Q: The target is a bacterial anaerobic benzoate catabolism transcriptional regulator, and the binder is an antibody Fv.

Target: MARVTALQHFGTVIRERREELRLTQEELAGQTGFDRTYISLIERGRRNLSLLNICKFAVALRTTPSALLKGVPYGADSD

Starting design: VH: QVQLVESGGGVVQPGRSLRLSCAASGFTFSRYDMHWVRQAPGKGLEWVAVMAYFGFIKDYVDSVKGRFTISRDNSKNTLYLQMNRLRAEDTAVYYCARNAHEVTDEMPKLSELGMDVWGQGTTVTVSS VL: DIQMTQSPSSLSASVGDRVTITCRASQGRDSPVGWYQQKPGKAPKRLIYANSKLESGVPSRFSGSGSGTEFTLTISSVQPEDFVTYYCLQVGVNRRTFGGGTKVEIK

Predicted starting complex, target first:
């Protein structure tokens, strides 16, 4: 079974929530102040991010940082 | 009991400013997005602005962009609308409305959003 | 921006009639719609959310349907207190877009 990294899991949560809210990556960029490219990298699990940026995502996605981090693998993240 | 009470309406000349307030009680104000909606005399409802439950996410109907500023003070359970450069067409009853979604560790569907609690409104009249 | 075209703008009915009000969205994003009732001099009241879900305390004669770009509110048997104005509302994460309203008048 292939491991899902913390960043891959988080990126999937962000993408799924954004799509549920009917937001494009460009619209989410406008809400958060991030570049669309940064959002694309986060959603694909290719960019680490700060706690403060997680909070900005939570506000724009109308949820909490704890909800966005639910189920994040922490003991399997080796690389 | 969940309640929203608007205040700050009045009669003003064109070009002047007013600041509306909406006092919230009976719910955790800091977990809800809040809206302003207006209704000109004899006309339909028009959404004016939203402010997210936290942070600085705001949006406005095009006709008020650059003139109106929505803000909130979560420590006072109060939503505000600063209205600058008022025009005759801004004459309306202004309602404060609560978004139907409480922000929690649950992620509700878009379909659960809306405006479930409304104040009684405050009247703004802009006339020469 | 999405525009919501609500029709008719007014209609006349007798007590007991079936009344249908329609809203059409300008874009087919399948955004959810709510329905609101407003009595003269009062704040609006939500009747329907999520296209078809009845708000608590709202009589079962009210129902909503639709998806995509076309949505309806139906009153199966109009009562005296129902001769007021109705609005549809398209719901996005930030924006809310009202239809123009429908005044239901007694014949």

How does this design sit?

A: All structures and binding outcomes here are computed, not measured. Numbering is sequential along each chain; binder residues carry VH or VL, and unprefixed residues are the target's.

VH Asp33 forms a salt bridge with Arg62, which VH Val103, VL Val93 and VL Asn94 also contact. CDR-H2 lies against Val59, while CDR-H3 reaches Arg17 and the stretch from Thr63 to Leu68. CDR-L1 meets Arg22 and Glu27. This design is our first reference.

Q: What does the first round, VH Y53Q + VH K109N, do?

A: VH Tyr53 rests on Val59 and hydrogen-bonds to the Thr63 backbone, while VH Lys109 touches Glu20. The pair is expected to hurt. No reliable pose emerges, so the contacts cannot explain the loss.

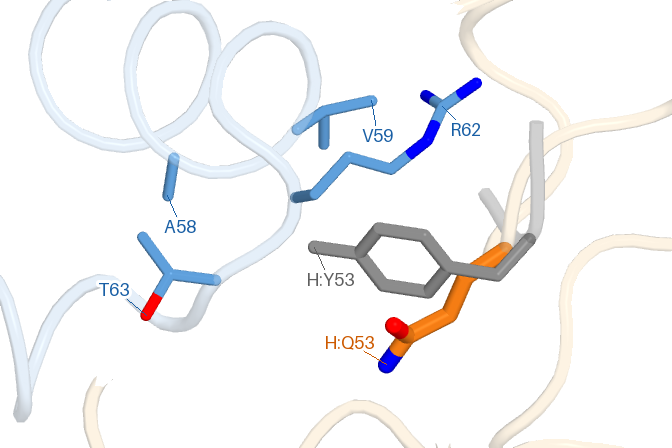
VH Y53Q near Val59, Arg62 and Thr63, with the old side chain gray, the new one orange and target residues blue. Throughout, dashed lines are the polar contacts of just the one model drawn; the text follows the consensus of the predictions, so the two can differ.

Q: And VH V103A + VL N94T?

A: VH Val103 lies against Arg62 and Thr63, and VL Asn94 hydrogen-bonds to Gln31 and Arg62. This variant is a poorer predicted binder, with an uncertain placement. Shortening two neighbors of Arg62 may loosen the fit around it.

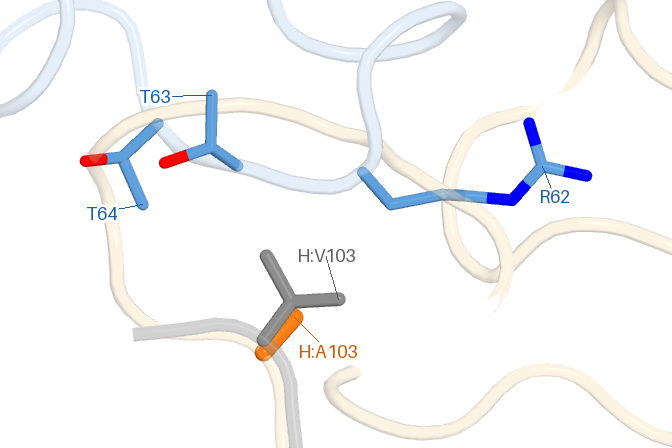
VH V103A, overlaid on the reference pose, near Arg62, Thr63 and Thr64.

Q: What about VH M107F?

A: VH Met107 sits among Arg17, Thr63, Ala67 and Leu68. The modelled interface improves, making this the reference. Phenylalanine keeps those partners and reaches Val13, probably filling a largely nonpolar pocket more completely. VH Glu106 gains a backbone hydrogen bond to Thr63, although VH Pro108 and VL Arg29 lose backbone bonds to Arg17 and Arg22, respectively.

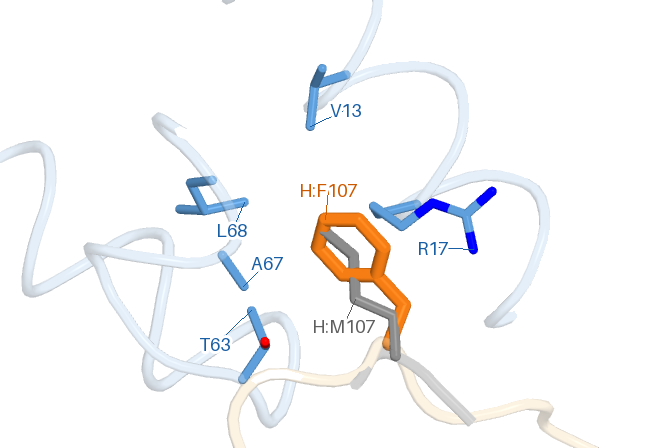
VH M107F among Val13, Arg17, Thr63, Ala67 and Leu68.

Q: How does VH E106D + VL S31L fare?

A: VH Glu106 has that backbone bond to Thr63, and VL Ser31 only grazes Arg22. Together the mutations are expected to help, and both are kept. VH Asp106 preserves the bond, while VL Leu31 settles against Arg22. Leucine covering the arginine's aliphatic stem could explain the gain, but neither mutation is tested alone.

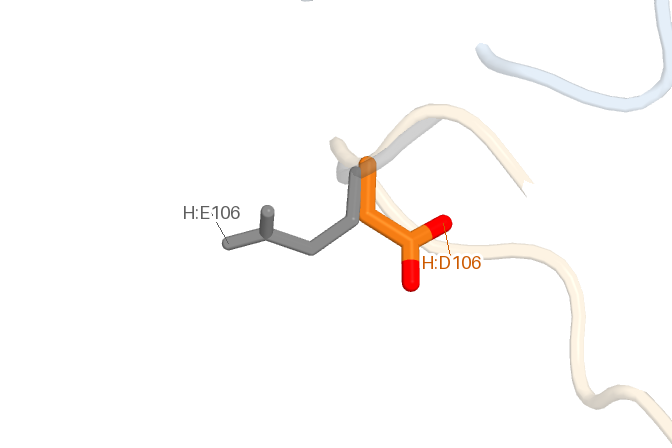
VH E106D, with no target residue close enough to draw.

Q: What happens with VL N94E?

A: VL Asn94 leans on Gln31 and hydrogen-bonds to both it and Arg62. The variant is expected to be a much weaker binder and has no dependable pose. An acid near arginine looks attractive, but the longer, charged side chain may not fit this polar site.

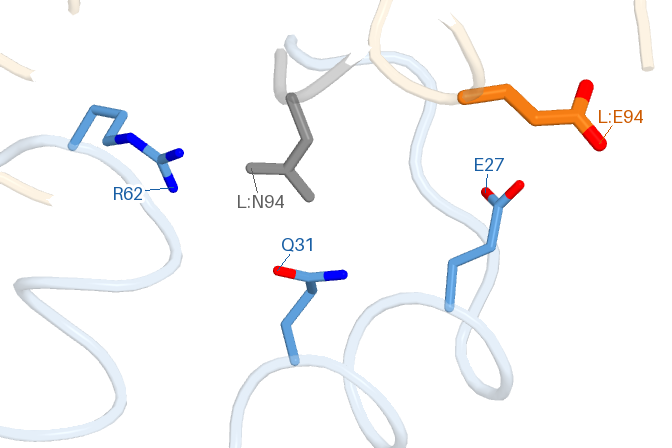
VL N94E, overlaid on the reference pose, near Glu27, Gln31 and Arg62.

Q: And VH A52Q + VH I57W?

A: VH Ala52 just brushes Val59 and Arg62, while VH Ile57 covers Gln31, Val59 and Ala60. The modelled interface deteriorates sharply. Both new residues touch only Val59, VH Asp33 and VH Tyr53 lose packing against Arg62, and VL Arg96 ends up near that like charge. The added bulk plausibly shifts the whole fit.

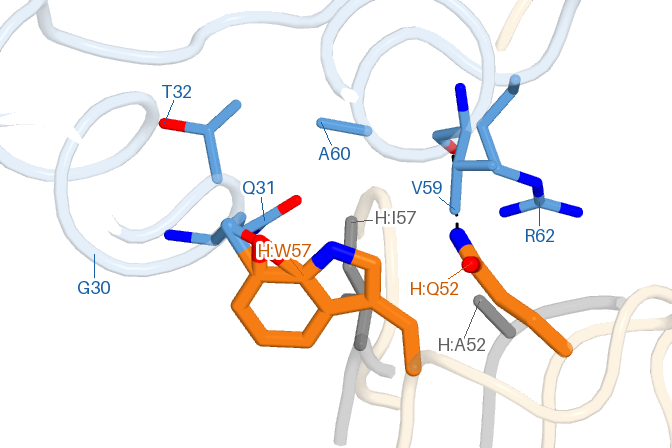
VH A52Q + VH I57W near Gln31, Val59, Ala60 and Arg62.

Q: What does VL V93K do?

A: VL Val93 nestles among Leu21, Leu23 and Arg62. Lysine is expected to hurt considerably. It keeps those contacts and even adds hydrogen bonds to Gln31 and the Ala60 backbone, but it puts a positive charge beside Arg62. Repulsion and the cost of burying charge probably outweigh the new bonds.

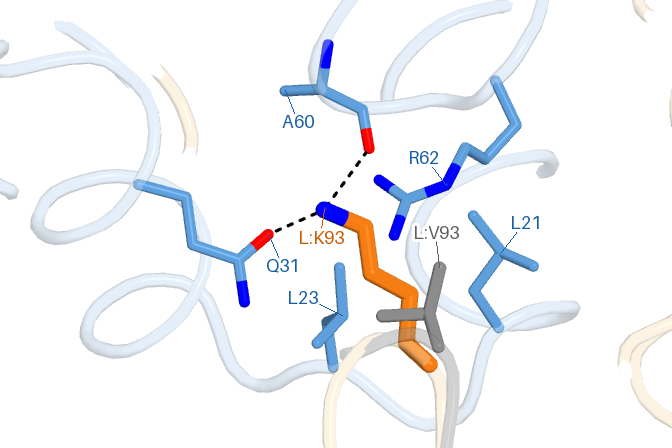
VL V93K among Leu21, Leu23, Gln31, Ala60 and Arg62.

Q: How about VL R29G + VL N94F?

A: VL Arg29 forms a salt bridge with Glu27 and a hydrogen bond to the Arg22 backbone; VL Asn94 bonds to Gln31 and Arg62. The result is a far poorer predicted binder. Glycine hardly reaches Arg22, and phenylalanine lies against Leu23, Gln31, Ala60 and Arg62. The extra packing apparently cannot replace the lost polar interactions.

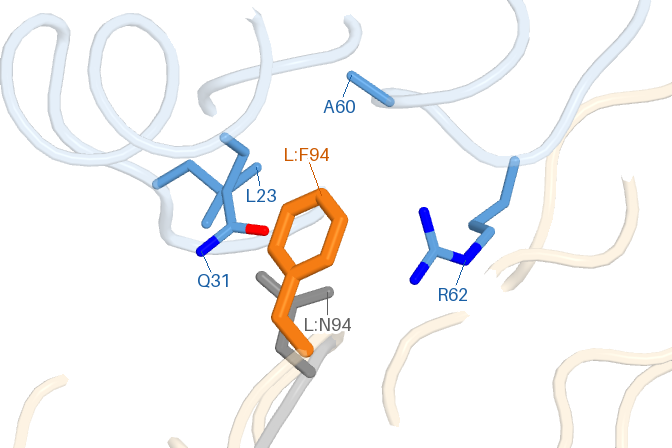
VL N94F near Leu23, Gln31, Ala60 and Arg62.

Q: What comes of VH Y53L + VH F56H?

A: VH Tyr53 now touches Val59 and Arg62 and bonds to the Thr63 backbone, while VH Phe56 rests on Lys56. This design is expected to be a weaker binder. Leucine makes no lasting target contact, and histidine meets Val59 instead of Lys56. Losing tyrosine's reach and hydroxyl may matter, which would also fit the first round.

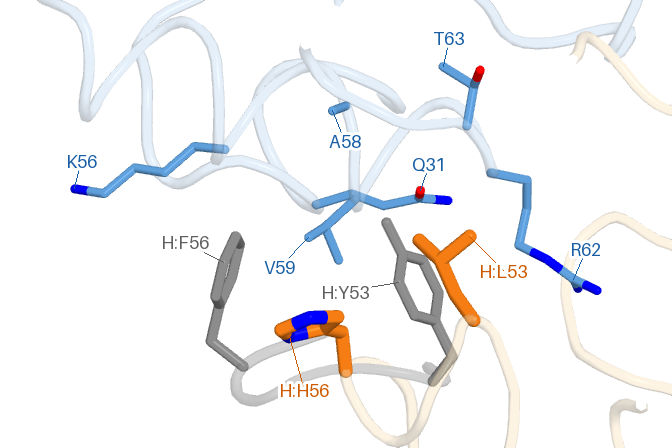
VH Y53L + VH F56H near Lys56, Val59, Arg62 and Thr63.

Q: And VH D105N + VL R96Q?

A: VH Asp105 hydrogen-bonds to Thr64 and Ser66, whereas VL Arg96 has no consistent target partner. The modelled interface improves greatly, and both mutations join the reference. VH Asn105 keeps those bonds, touches Ala67 and bonds to its backbone, perhaps because an amide can donate hydrogen bonds. VL Val93 gains a backbone bond to Arg62. VL Gln96 also lacks a regular partner, but removing a positive charge might ease the approach of Arg62. The two contributions cannot be separated.

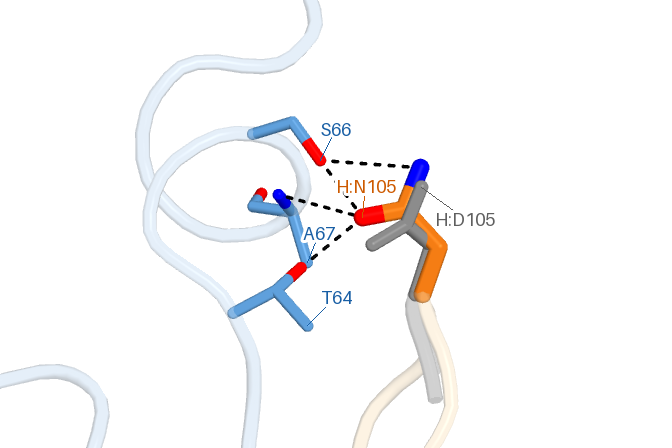
VH D105N beside Thr64, Ser66 and Ala67.

Q: What about VH V103H?

A: VH Val103 still contacts Arg62 and Thr63. Histidine is expected to hurt badly. It retains only Arg62, while VH Tyr53 loses Val59 and VH Phe107 loses Val13. Taken with the alanine round, this suggests a space suited to valine's size and shape.

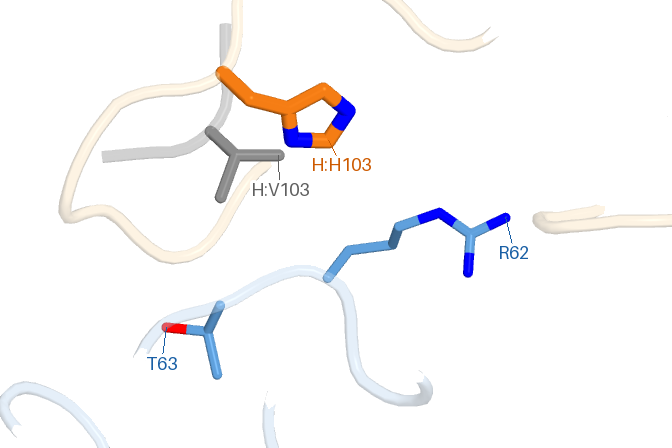
VH V103H beside Arg62 and Thr63.

Q: How does VH F56N + VL L31D turn out?

A: VH Phe56 lies on Thr32 and Lys56, and VL Leu31 on Arg22. Replacing both gives a much poorer predicted binder that cannot be placed with confidence. These positions may need nonpolar surface, even though their partners include basic residues.

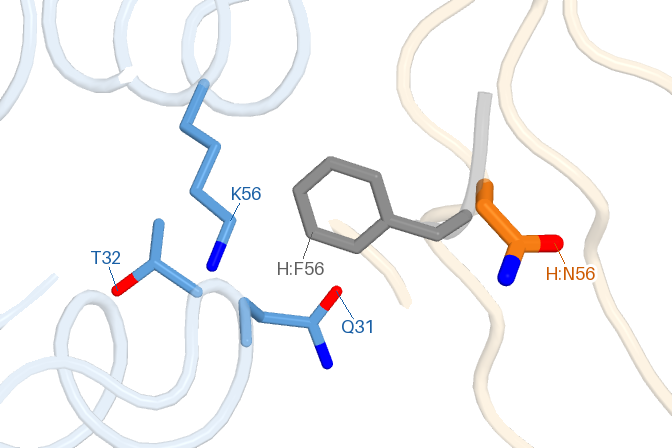
VH F56N, overlaid on the reference pose, near Gln31, Thr32 and Lys56.

Q: And VH A52Y + VL V93E?

A: VH Ala52 now sits against Arg62, and VL Val93 contacts Leu21, Leu23 and Arg62. A far weaker binder is expected, and no trustworthy pose is available. Tyrosine might crowd Arg62, while glutamate, like the earlier lysine, would bring charge to a leucine patch.

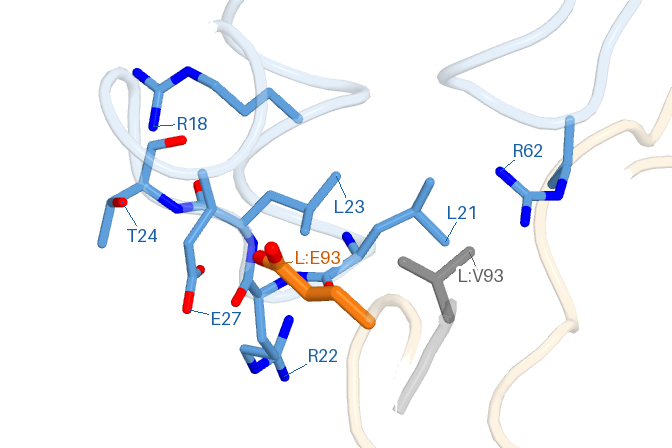
VL V93E, overlaid on the reference pose, near Leu21, Leu23 and Arg62.

Q: What does VH F107E do?

A: VH Phe107 occupies the pocket formed by Val13, Arg17, Thr63, Ala67 and Leu68. Here the modelled interface deteriorates severely. Glutamate forms a salt bridge with Arg17 but gives up the other partners, and nearby hydrogen bonds to Thr63 and Ala67 disappear. Filling the pocket seems more valuable than pairing with its charge.

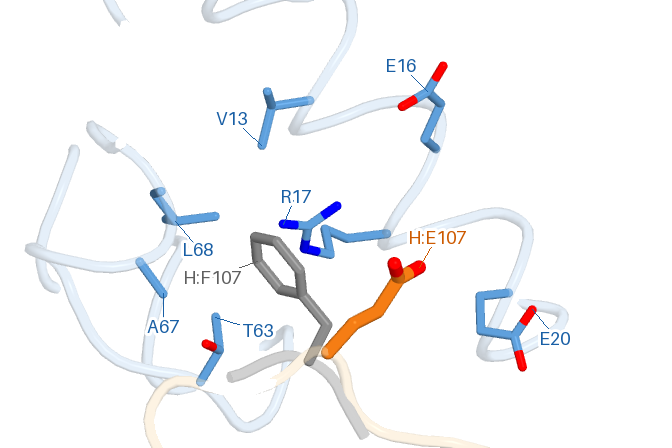
VH F107E among Val13, Arg17, Thr63, Ala67 and Leu68.

Q: What happens with VH D33N?

A: VH Asp33 presses against Arg62 in a salt bridge. This mutation is expected to hurt greatly. Asparagine still touches Arg62, but the bridge is gone, and VH Tyr53 and VH Val103 lose their contact with that arginine. Since size hardly changes, the negative charge probably holds Arg62 in place for its neighbors.

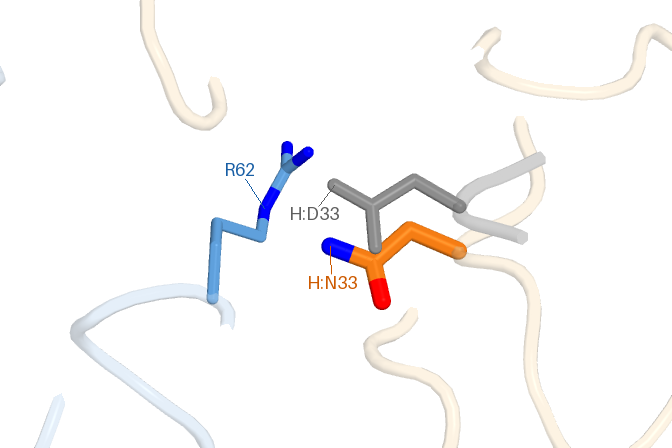
VH D33N beside Arg62.

Q: And VH Y53V + VH F107K?

A: VH Tyr53 engages Val59, Arg62 and Thr63, and VH Phe107 fills its pocket beside Arg17. The variant is a much poorer predicted binder. Valine finds no stable contact, and lysine reaches only Arg17 and Thr63. Both changes echo earlier losses of these aromatic rings, though the blame cannot be divided.

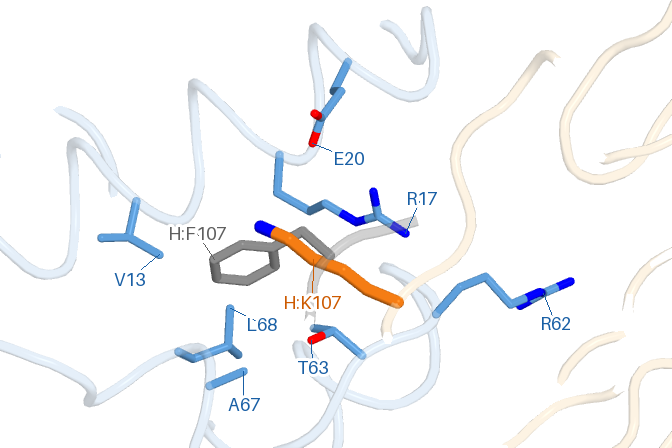
VH F107K near Val13, Arg17, Thr63, Ala67 and Leu68.

Q: Which design is best overall?

A: It carries VH D105N + VH E106D + VH M107F + VL S31L + VL R96Q. It is expected to be a much stronger binder than the start, and its interface is predicted with confidence.

Final design: VH: QVQLVESGGGVVQPGRSLRLSCAASGFTFSRYDMHWVRQAPGKGLEWVAVMAYFGFIKDYVDSVKGRFTISRDNSKNTLYLQMNRLRAEDTAVYYCARNAHEVTNDFPKLSELGMDVWGQGTTVTVSS VL: DIQMTQSPSSLSASVGDRVTITCRASQGRDLPVGWYQQKPGKAPKRLIYANSKLESGVPSRFSGSGSGTEFTLTISSVQPEDFVTYYCLQVGVNRQTFGGGTKVEIK

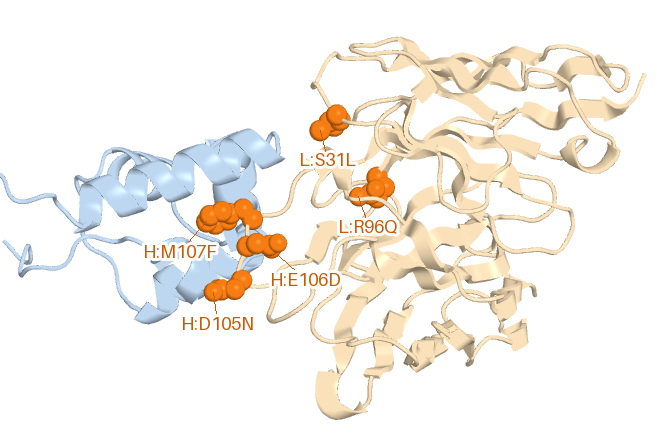
The final complex, with the target pale blue, the binder pale orange and the changed side chains as orange spheres.

Q: What does this target want from a binder?

A: The predictions favor a close fit around Arg62, with a negative charge at VH Asp33, compact nonpolar side chains at VH Val103 and VL Val93, and a neutral hydrogen-bonding amide at VL Asn94. They also favor an aromatic ring, VH Phe107, in the pocket lined by Val13, Ala67 and Leu68.

Paired mutations give less direct support for VH Tyr53 reaching Thr63, VH Asn105 bonding to Ala67, VL Arg29 pairing with Glu27, a small VH Ala52 and a neutral VL Gln96. The same goes for nonpolar packing by VH Phe56, VH Ile57 and VL Leu31.

They disfavor crowding Arg62, removing its acidic partner, and putting either charge into the nonpolar sites, even when that adds a hydrogen bond or salt bridge.